Mutations at the interface between a nanobody and a bacterial cupin

The target is a bacterial cupin type-2 domain-containing protein. Its site combines strands and loops, with leucine, proline and aromatic side chains lying alongside a few charged ones.

Target sequence: MATALLCAGAGCARDSVLERASLGTHAVAGGKAVTRVEVQRLTLPPGFKAGPHTHPGPVVCYVTEGRILFQVKGQPARYYTAGQTIFEPASTPIERFDNDSSSAPATFIATYLLGDQDTELLHRLQ

Starting nanobody (VHH) sequence: QVQLVESGGGLVQPGRSLRLSCAASGYTKDDPFMAWYRQAPGKQRELVASIGNKDDTYYADSVKGRFTISRDNGKNTVYLQMNSLKPEDTAVYYCNVFFFEYWGQGTQVTVSS

Predicted starting complex, target first:
Amino acid sequence: MATALLCAGAGCARDSVLERASLGTHAVAGGKAVTRVEVQRLTLPPGFKAGPHTHPGPVVCYVTEGRILFQVKGQPARYYTAGQTIFEPASTPIERFDNDSSSAPATFIATYLLGDQDTELLHRLQ
Amino acid sequence: QVQLVESGGGLVQPGRSLRLSCAASGYTKDDPFMAWYRQAPGKQRELVASIGNKDDTYYADSVKGRFTISRDNGKNTVYLQMNSLKPEDTAVYYCNVFFFEYWGQGTQVTVSS
């Protein structure tokens, strides 16, 4: 009974198997009226530091190579590596978005969720 | 506001050298991270070389030993000396100062016999 369920359905359907893994779920506080999405691939050289900044809309970053040190102001910093996502909330001070490796670049895909009034991707804070 | 002007590109034969320059104006010297990227037709933009705090340098494996990044902070200029050029180095070369805010129009390098 259970054995037939494990084997019989999968015999010739290797291309039809859907594998799902959640990379996170993030609330968008207050909502965001999104009218465009900008997607960029970004490579940070070793030792790069973004400095404090904000985004007018939420940003989802998927790390493809290396690691990123990410910190929302007032929260602990955390490392993110390949296969993980970073969520940067809208209008929230980001203290660190750094590649602190001495030798390796870090690469990620940034997805910017933007409304009609958003003309810039970020604003630097000092 | 920061402005970047890349120069020094051109058409050269394999094995020859070029020196690229990037002049930055309006640039403050706080945290002066400078880098060269390149993008060949149909390919993704890739990091070529960077020079950061304390003049620490990084080079992509494809250019290591052939390219040298340097800078003159007194003139706000970063350089890329490109020796032993190969057809695979054909691309538009961009300099970058500060994360994503400041790009120039790039300078074309074409290596062809």
């Amino acid at each position: 009974m259970a054995t037939a369920l494990l084997c019989a359905g999968a015999g010739c359907a290797r291309d039809s198997v859907l594998e799902r893994a959640s990379l996170g779920t993030h609330a968008v506080a207050g909502g965001k009226a999104v009218t465009r999405v900008e997607v960029q691939r970004l490579t940070l050289p070793p030792g790069f530091k973004a400095g404090p900044h904000t985004h007018p809309g939420p940003v989802v970053c998927y790390v493809t190579e290396g690691r990123i040190l990410f910190q929302v102001k007032g929260q602990p910093a955390r490392y993110y590596t390949a296969g993980q996502t970073i969520f940067e909330p809208a209008s929230t001070p980001i203290e660190r978005f750094d590649n602190d490796s001495s030798s390796a670049p870090a690469t990620f895909i940034a997805t910017y969720l933007l409304g009609d009034q958003d003309t810039e991707l970020l604003h630097r804070l000092q | 506001q920061v402005q970047l002007v890349e120069s020094g590109g051109g058409l050269v034969q394999p094995g020859r050298s070029l020196r690229l320059s990037c002049a930055a104006s309006g640039y403050t010297k706080d945290d002066p991270f400078m880098a060269w990227y390149r993008q060949a037709p149909g390919k993704q933009r890739e990091l070529v070389a960077s020079i950061g705090n304390k003049d620490d340098t990084y080079y992509a494996d494809s250019v290591k030993g052939r390219f040298t990044i340097s800078r003159d902070n007194g003139k706000n200029t970063v350089y890329l000396q490109m020796n032993s050029l190969k057809p695979e180095d054909t691309a538009v070369y961009y300099c970058n100062v500060f994360f994503f805010e400041y790009w120039g129009q790039g300078t074309q390098v074409t290596v062809s016999s």

All structures and binding outcomes here are computed predictions, with no measurements behind them. Residues are numbered sequentially along each chain, not by an antibody scheme.

At the start, the binder's framework residues Y37, Q44 and R45 hydrogen-bond to the target strand carrying R41 and T43, while binder L47 rests on target T43 and P45. Each trial mutates the binder and is compared with the reference, the best design up to that point.

Trial 1 introduces D31W/F100N. In CDR1, D31 has no stable target contact, while F100 in CDR3 lies against target L42. Predicted engagement of the target wanes. The variant cannot be placed reliably, so the cause is uncertain, although a small polar asparagine may be a poor substitute for a ring beside leucine.

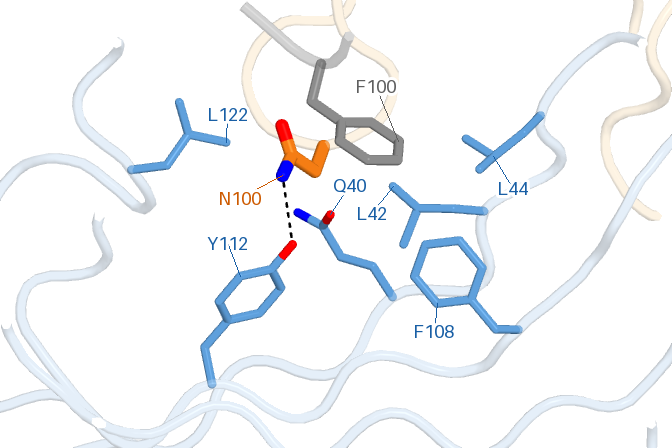
F100N is shown near target L42, L44 and F108, with the old side chain gray, the new one orange and target residues blue. Each close-up shows one of several predicted models, with close polar atoms joined by dashes; the description keeps to bonds found in a majority of the models.

Trial 2, Y58R/E101R, replaces a CDR2 tyrosine resting on target P46 and P105 and a CDR3 glutamate touching target L122. Incorporating the pair is expected to reduce affinity. No dependable pose emerges; losing the favorable fit of an aromatic ring against prolines is one possible cost.

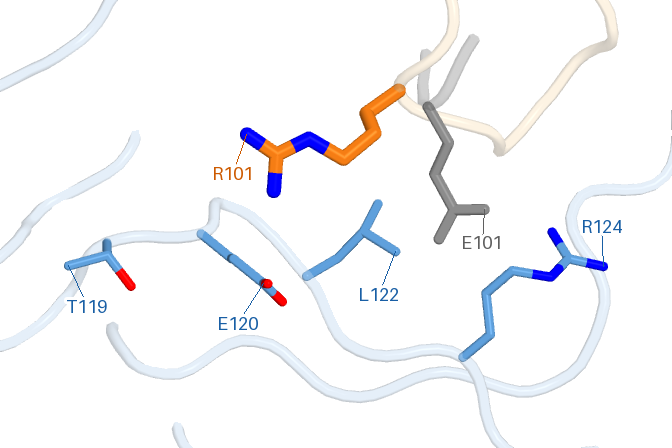
E101R is shown near target E120, L122 and R124, with the variant laid onto the earlier pose.

Trial 3, F99M/F100V, removes the CDR3 rings that contact target F48 and L42, respectively. In the model, the variant seems to bind about as strongly as the reference, which is retained. M99 meets target L122, and V100 has no lasting partner. The new methionine contact may offset what the rings provided.

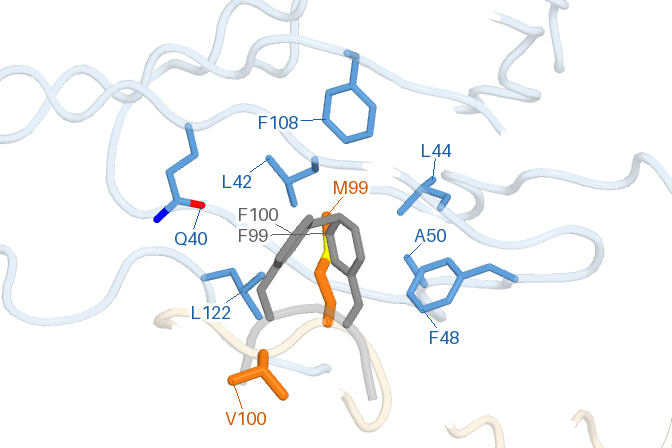
F99M/F100V is shown with target L42, F48 and L122.

Trial 4, F33Y/F99Y, adds hydroxyls to CDR1 F33, which covers target P45, G47 and F48, and to F99, which also meets F48. If both are introduced, the predicted verdict is impairment. The variant's placement is unresolved, but burying a hydroxyl on this nonpolar patch could be costly.

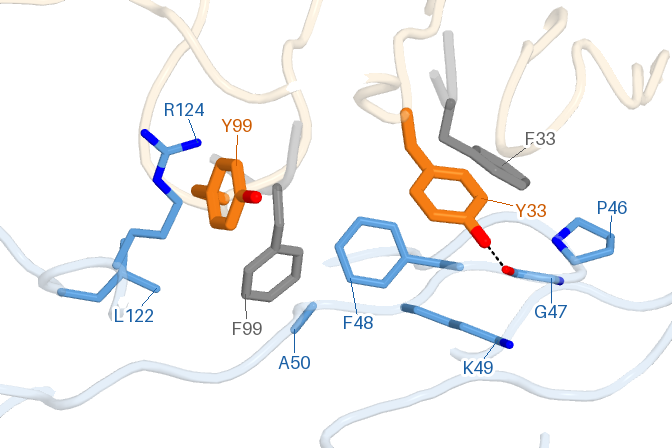
F33Y/F99Y is shown with target G47, F48 and L122.

Trial 5 makes K29R/F98I. K29 in CDR1 has no regular partner, and F98 in CDR3 only grazes target F48 and R124. Computed engagement intensifies, and the variant becomes the reference. R29 lies against target R124 despite their like charges, I98 brushes R124, and binder F99 gains contact with target L42. Arginines can stack their flat ends, which may help, but neither mutation can be credited alone.

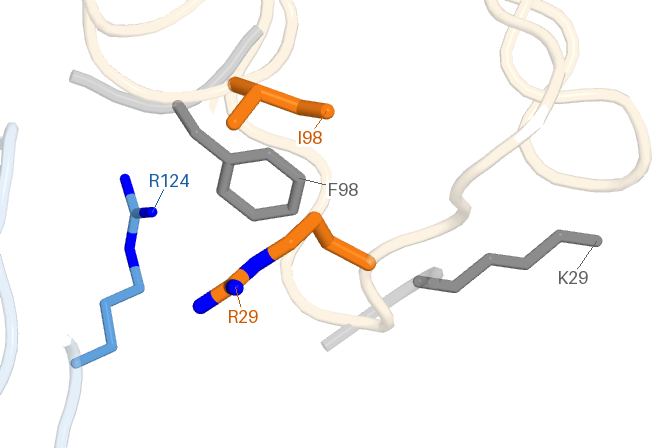
K29R/F98I is shown beside target R124, with the old binder laid onto the new pose.

Trial 6, I98M/F100Y, changes the isoleucine skimming target R124 and a phenylalanine that now lacks a steady contact. Incorporating these mutations is predicted to reduce affinity. Without a trustworthy pose, contacts cannot explain the decline.

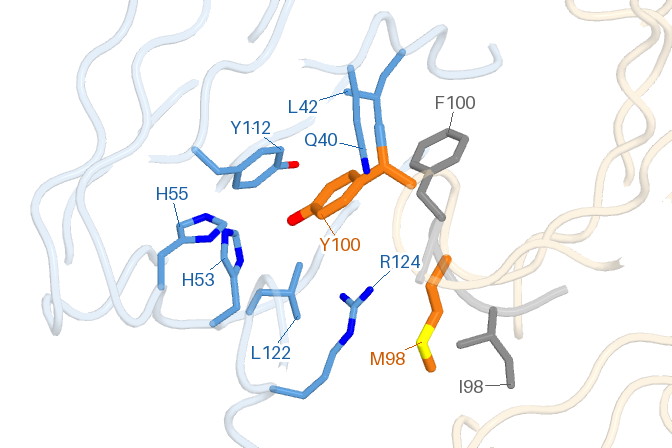
I98M/F100Y is shown with target L42, H53, L122 and R124.

Trial 7, R29K/F33Y, replaces the arginine against target R124 and the phenylalanine over target P45, G47 and F48. The modelled variant seems to bind far less strongly than the reference and has no convincing placement. Both variants containing Y33 fare poorly, suggesting an unwelcome hydroxyl, though losing R29 may contribute here.

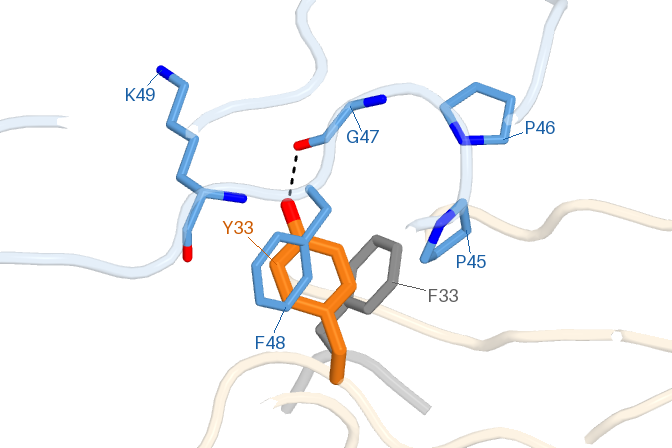
F33Y is shown with target P45, G47 and F48.

Trial 8, R29Q/S50A, neutralizes the residue beside target R124 and removes the hydroxyl from CDR2 S50, which touches target P45. With these changes, the computed verdict is impaired binding. No reliable complex results. Glutamine may not reproduce arginine's packing, or the serine may matter in its own right.

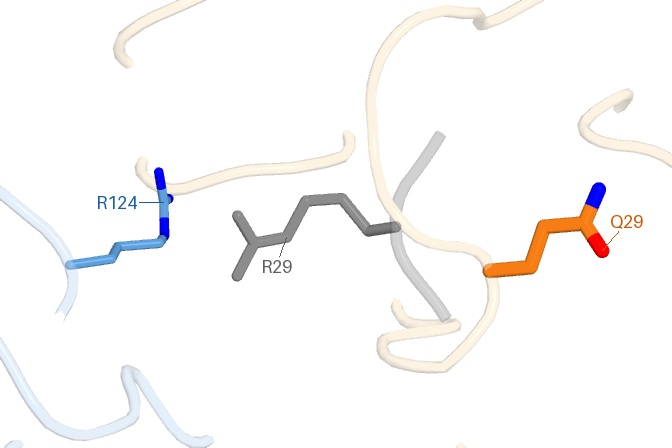
R29Q is shown beside target R124, with the variant laid onto the earlier pose.

Trial 9, F33L/S50D, alters residues that both contact target P45, with F33 also covering G47 and F48. Predicted engagement falls sharply, and the binder's position is uncertain. A carboxylate beside proline could lose water without gaining a partner, and branched leucine may fit the patch poorly.

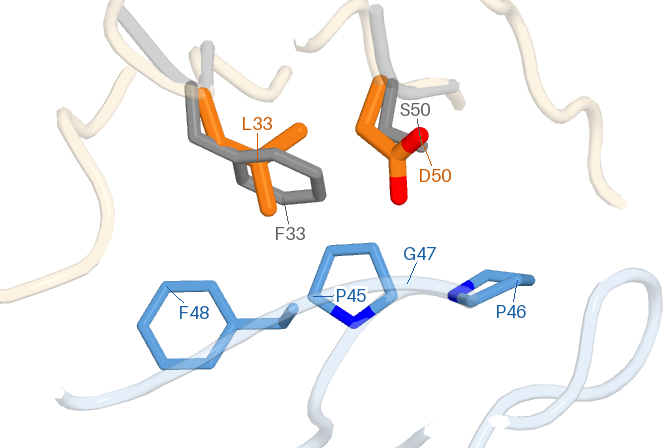
F33L/S50D is shown near target P45, G47 and F48, with the variant laid onto the earlier pose.

Trial 10, F33M/F100W, again replaces the ring over target P45, G47 and F48, and enlarges the unengaged F100. Incorporating the pair is expected to boost affinity, and this variant becomes the reference. M33 preserves the old contacts, while W100 reaches target L42, F48 and L122. Binder L47 gains target P105, and F99 exchanges target L42 and F48 for R124. The larger indole plausibly fills hydrophobic space, although its effect is not separated from that of methionine.

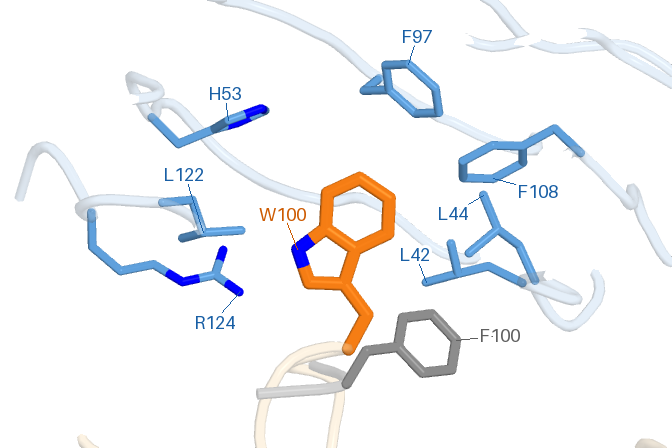
F100W is shown among target L42, H53, F97 and L122.

Trial 11, P32D/M33H, changes a CDR1 proline with no persistent contact and the methionine on target P45, G47 and F48. By prediction, the variant binds less strongly than the reference. D32 forms a salt bridge with target R124, but H33 retains only F48. The pose shifts: binder Y58 gains target P45, F99 moves from target R124 to F48 and F97, L47 leaves target P105, and R29 loses a hydrogen bond to the target K49 backbone. These losses may outweigh the gains.

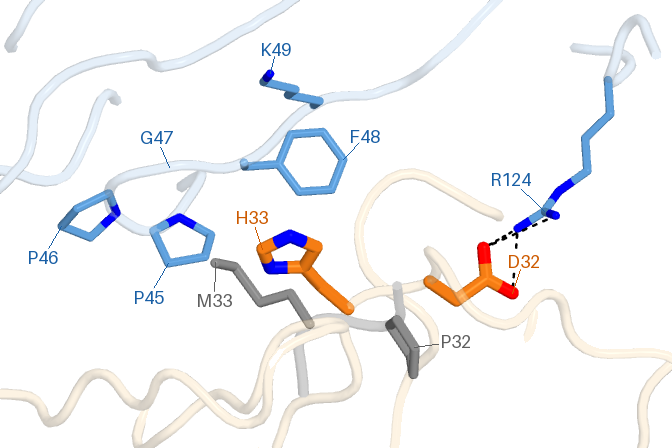
P32D/M33H is shown with target P45, F48 and R124.

Trial 12, P32D/F99L, pairs the same proline substitution with replacement of the ring against target R124. If both are introduced, the predicted verdict is essentially no change, and the reference stays. D32 again bridges to R124 and L99 keeps that contact, but binder R29 loses its bond to the target K49 backbone. One polar interaction may simply compensate for another.

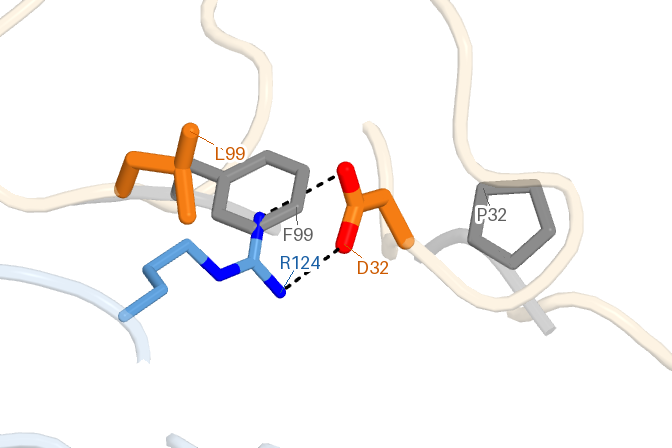
P32D/F99L is shown beside target R124.

Trial 13, P32D/E101G, changes the unengaged proline and removes a glutamate that now only brushes target L122 and R124. Modelled engagement intensifies, making this the reference. D32 pairs with R124, while G101 has no stable contact. In a shifted pose, binder R29 bonds to the backbone of target Q126 instead of K49, and F99 gains target F48 and F97; M33 releases target G47, and L47 releases target P105. Since P32D brings no net gain in its other pairings, glycine may help CDR3 settle, though E101G is untested alone.

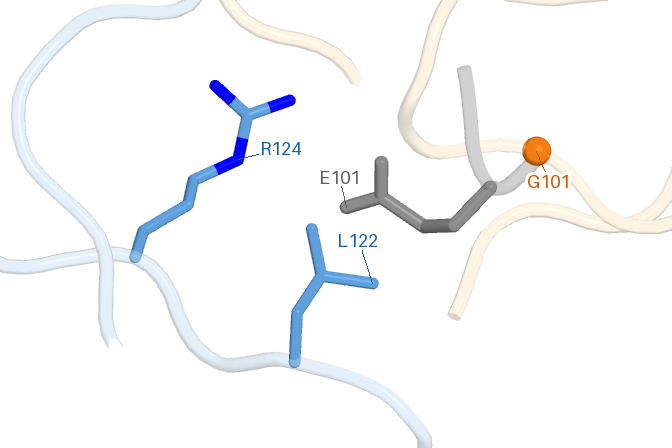
E101G is shown near target L122 and R124.

Trial 14, M33H/Y102K, replaces the methionine on target P45 and F48 and a CDR3 tyrosine skimming target T119, E120 and L121. Incorporating both is not expected to alter affinity appreciably, so the reference stands. H33 keeps only F48 and K102 grazes E120, while binder Q1 gains a backbone hydrogen bond to E120 and contact with target L122. These additions may balance the loss at P45.

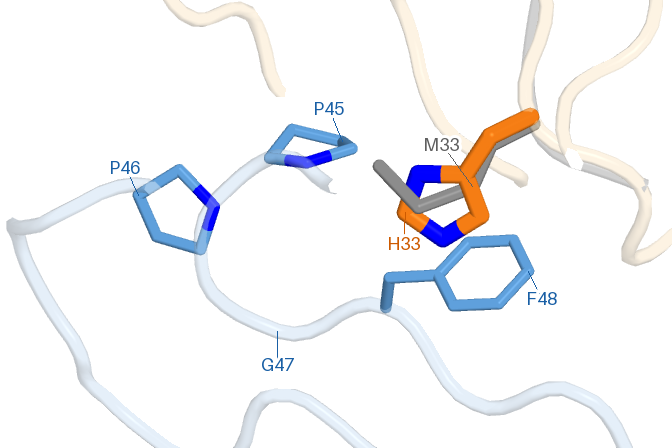
M33H is shown with target P45 and F48.

Trial 15, M34L/Y102K, changes CDR1 M34, which has no consistent target contact, and the same tyrosine near target T119 to L121. The variant seems, as modelled, to bind about as strongly as the reference and is not carried forward. Neither new side chain engages the target. Binder R29 loses its bond to target Q126 and W100 its contact with target H123, suggesting that these interactions are dispensable.

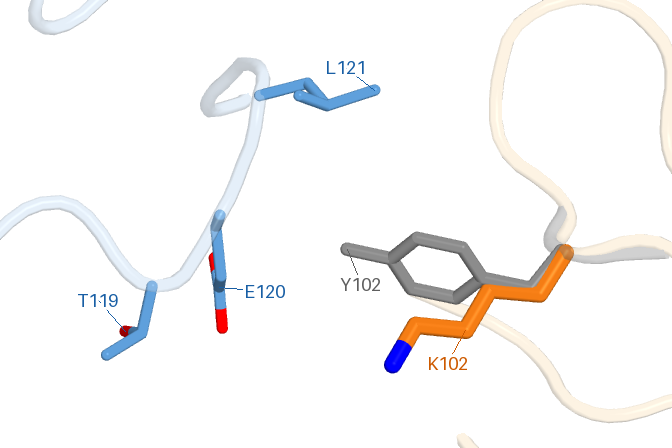
Y102K is shown near target T119, E120 and L121.

Trial 16, M33H/N53D, alters the methionine on target P45 and F48 and a CDR2 asparagine without a steady partner. With this pair, the predicted verdict is impairment. H33 again holds only F48, D53 remains unengaged, and binder W100 loses target H123. Reduced coverage of P45 may go uncompensated here, though the added charge could also matter.

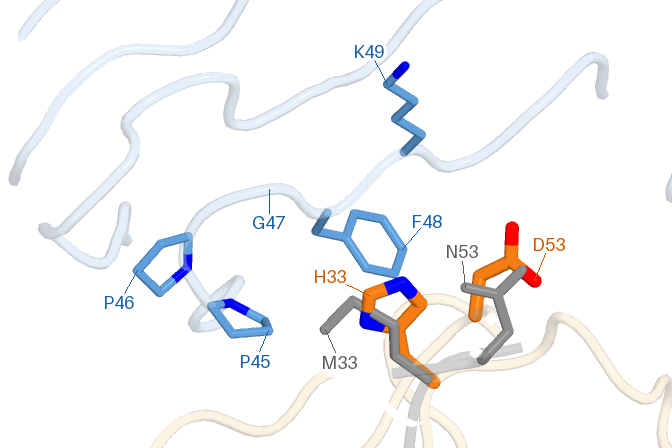
M33H/N53D is shown with target P45, F48 and K49.

The best design overall is that of trial 13, carrying K29R/P32D/F33M/F98I/F100W/E101G. It is predicted to bind far better than the starting nanobody, with moderate confidence in the modelled interface.

Final sequence: QVQLVESGGGLVQPGRSLRLSCAASGYTRDDDMMAWYRQAPGKQRELVASIGNKDDTYYADSVKGRFTISRDNGKNTVYLQMNSLKPEDTAVYYCNVIFWGYWGQGTQVTVSS

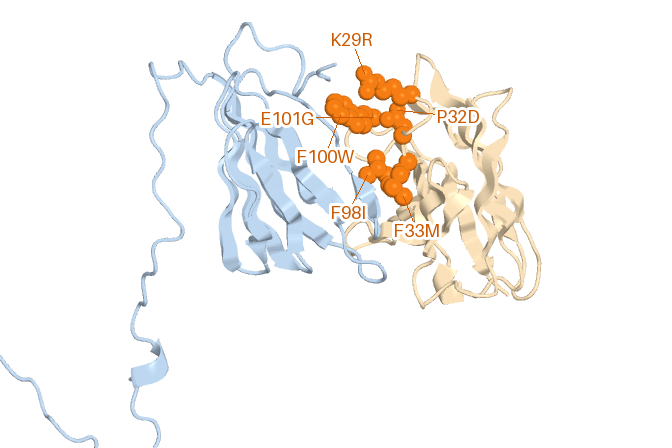
The whole final complex is shown with the target pale blue, the binder pale orange and side chains that differ from the start as orange spheres.

The predictions favor a binder that covers this target's nonpolar surface and adds polar contacts around it. In CDR3, hydrophobic I98 meets target P45 and F48, F99 spans target F48, A50, H53, F97 and L122, and the large W100 lies against target H53 and L122 to R124, with glycine beside it at 101. In CDR1, the favored combination places arginine at 29 and aspartate at 32 against target R124, and flexible, nonpolar methionine at 33 over target P45 and F48. Binder L47, small S50 and aromatic Y58 cover the target's prolines, while Y37, Q44 and R45 keep their hydrogen bonds to target T43 and R41.

Because mutations come in pairs, what to avoid remains an inference. The predictions disfavor variants with tyrosine at 33, with leucine at 33 alongside aspartate at 50, with asparagine or tyrosine at 100, or with R29 or Y58 replaced. Histidine at 33 never accompanies a gain, and a salt bridge to target R124 does not by itself ensure better predicted binding.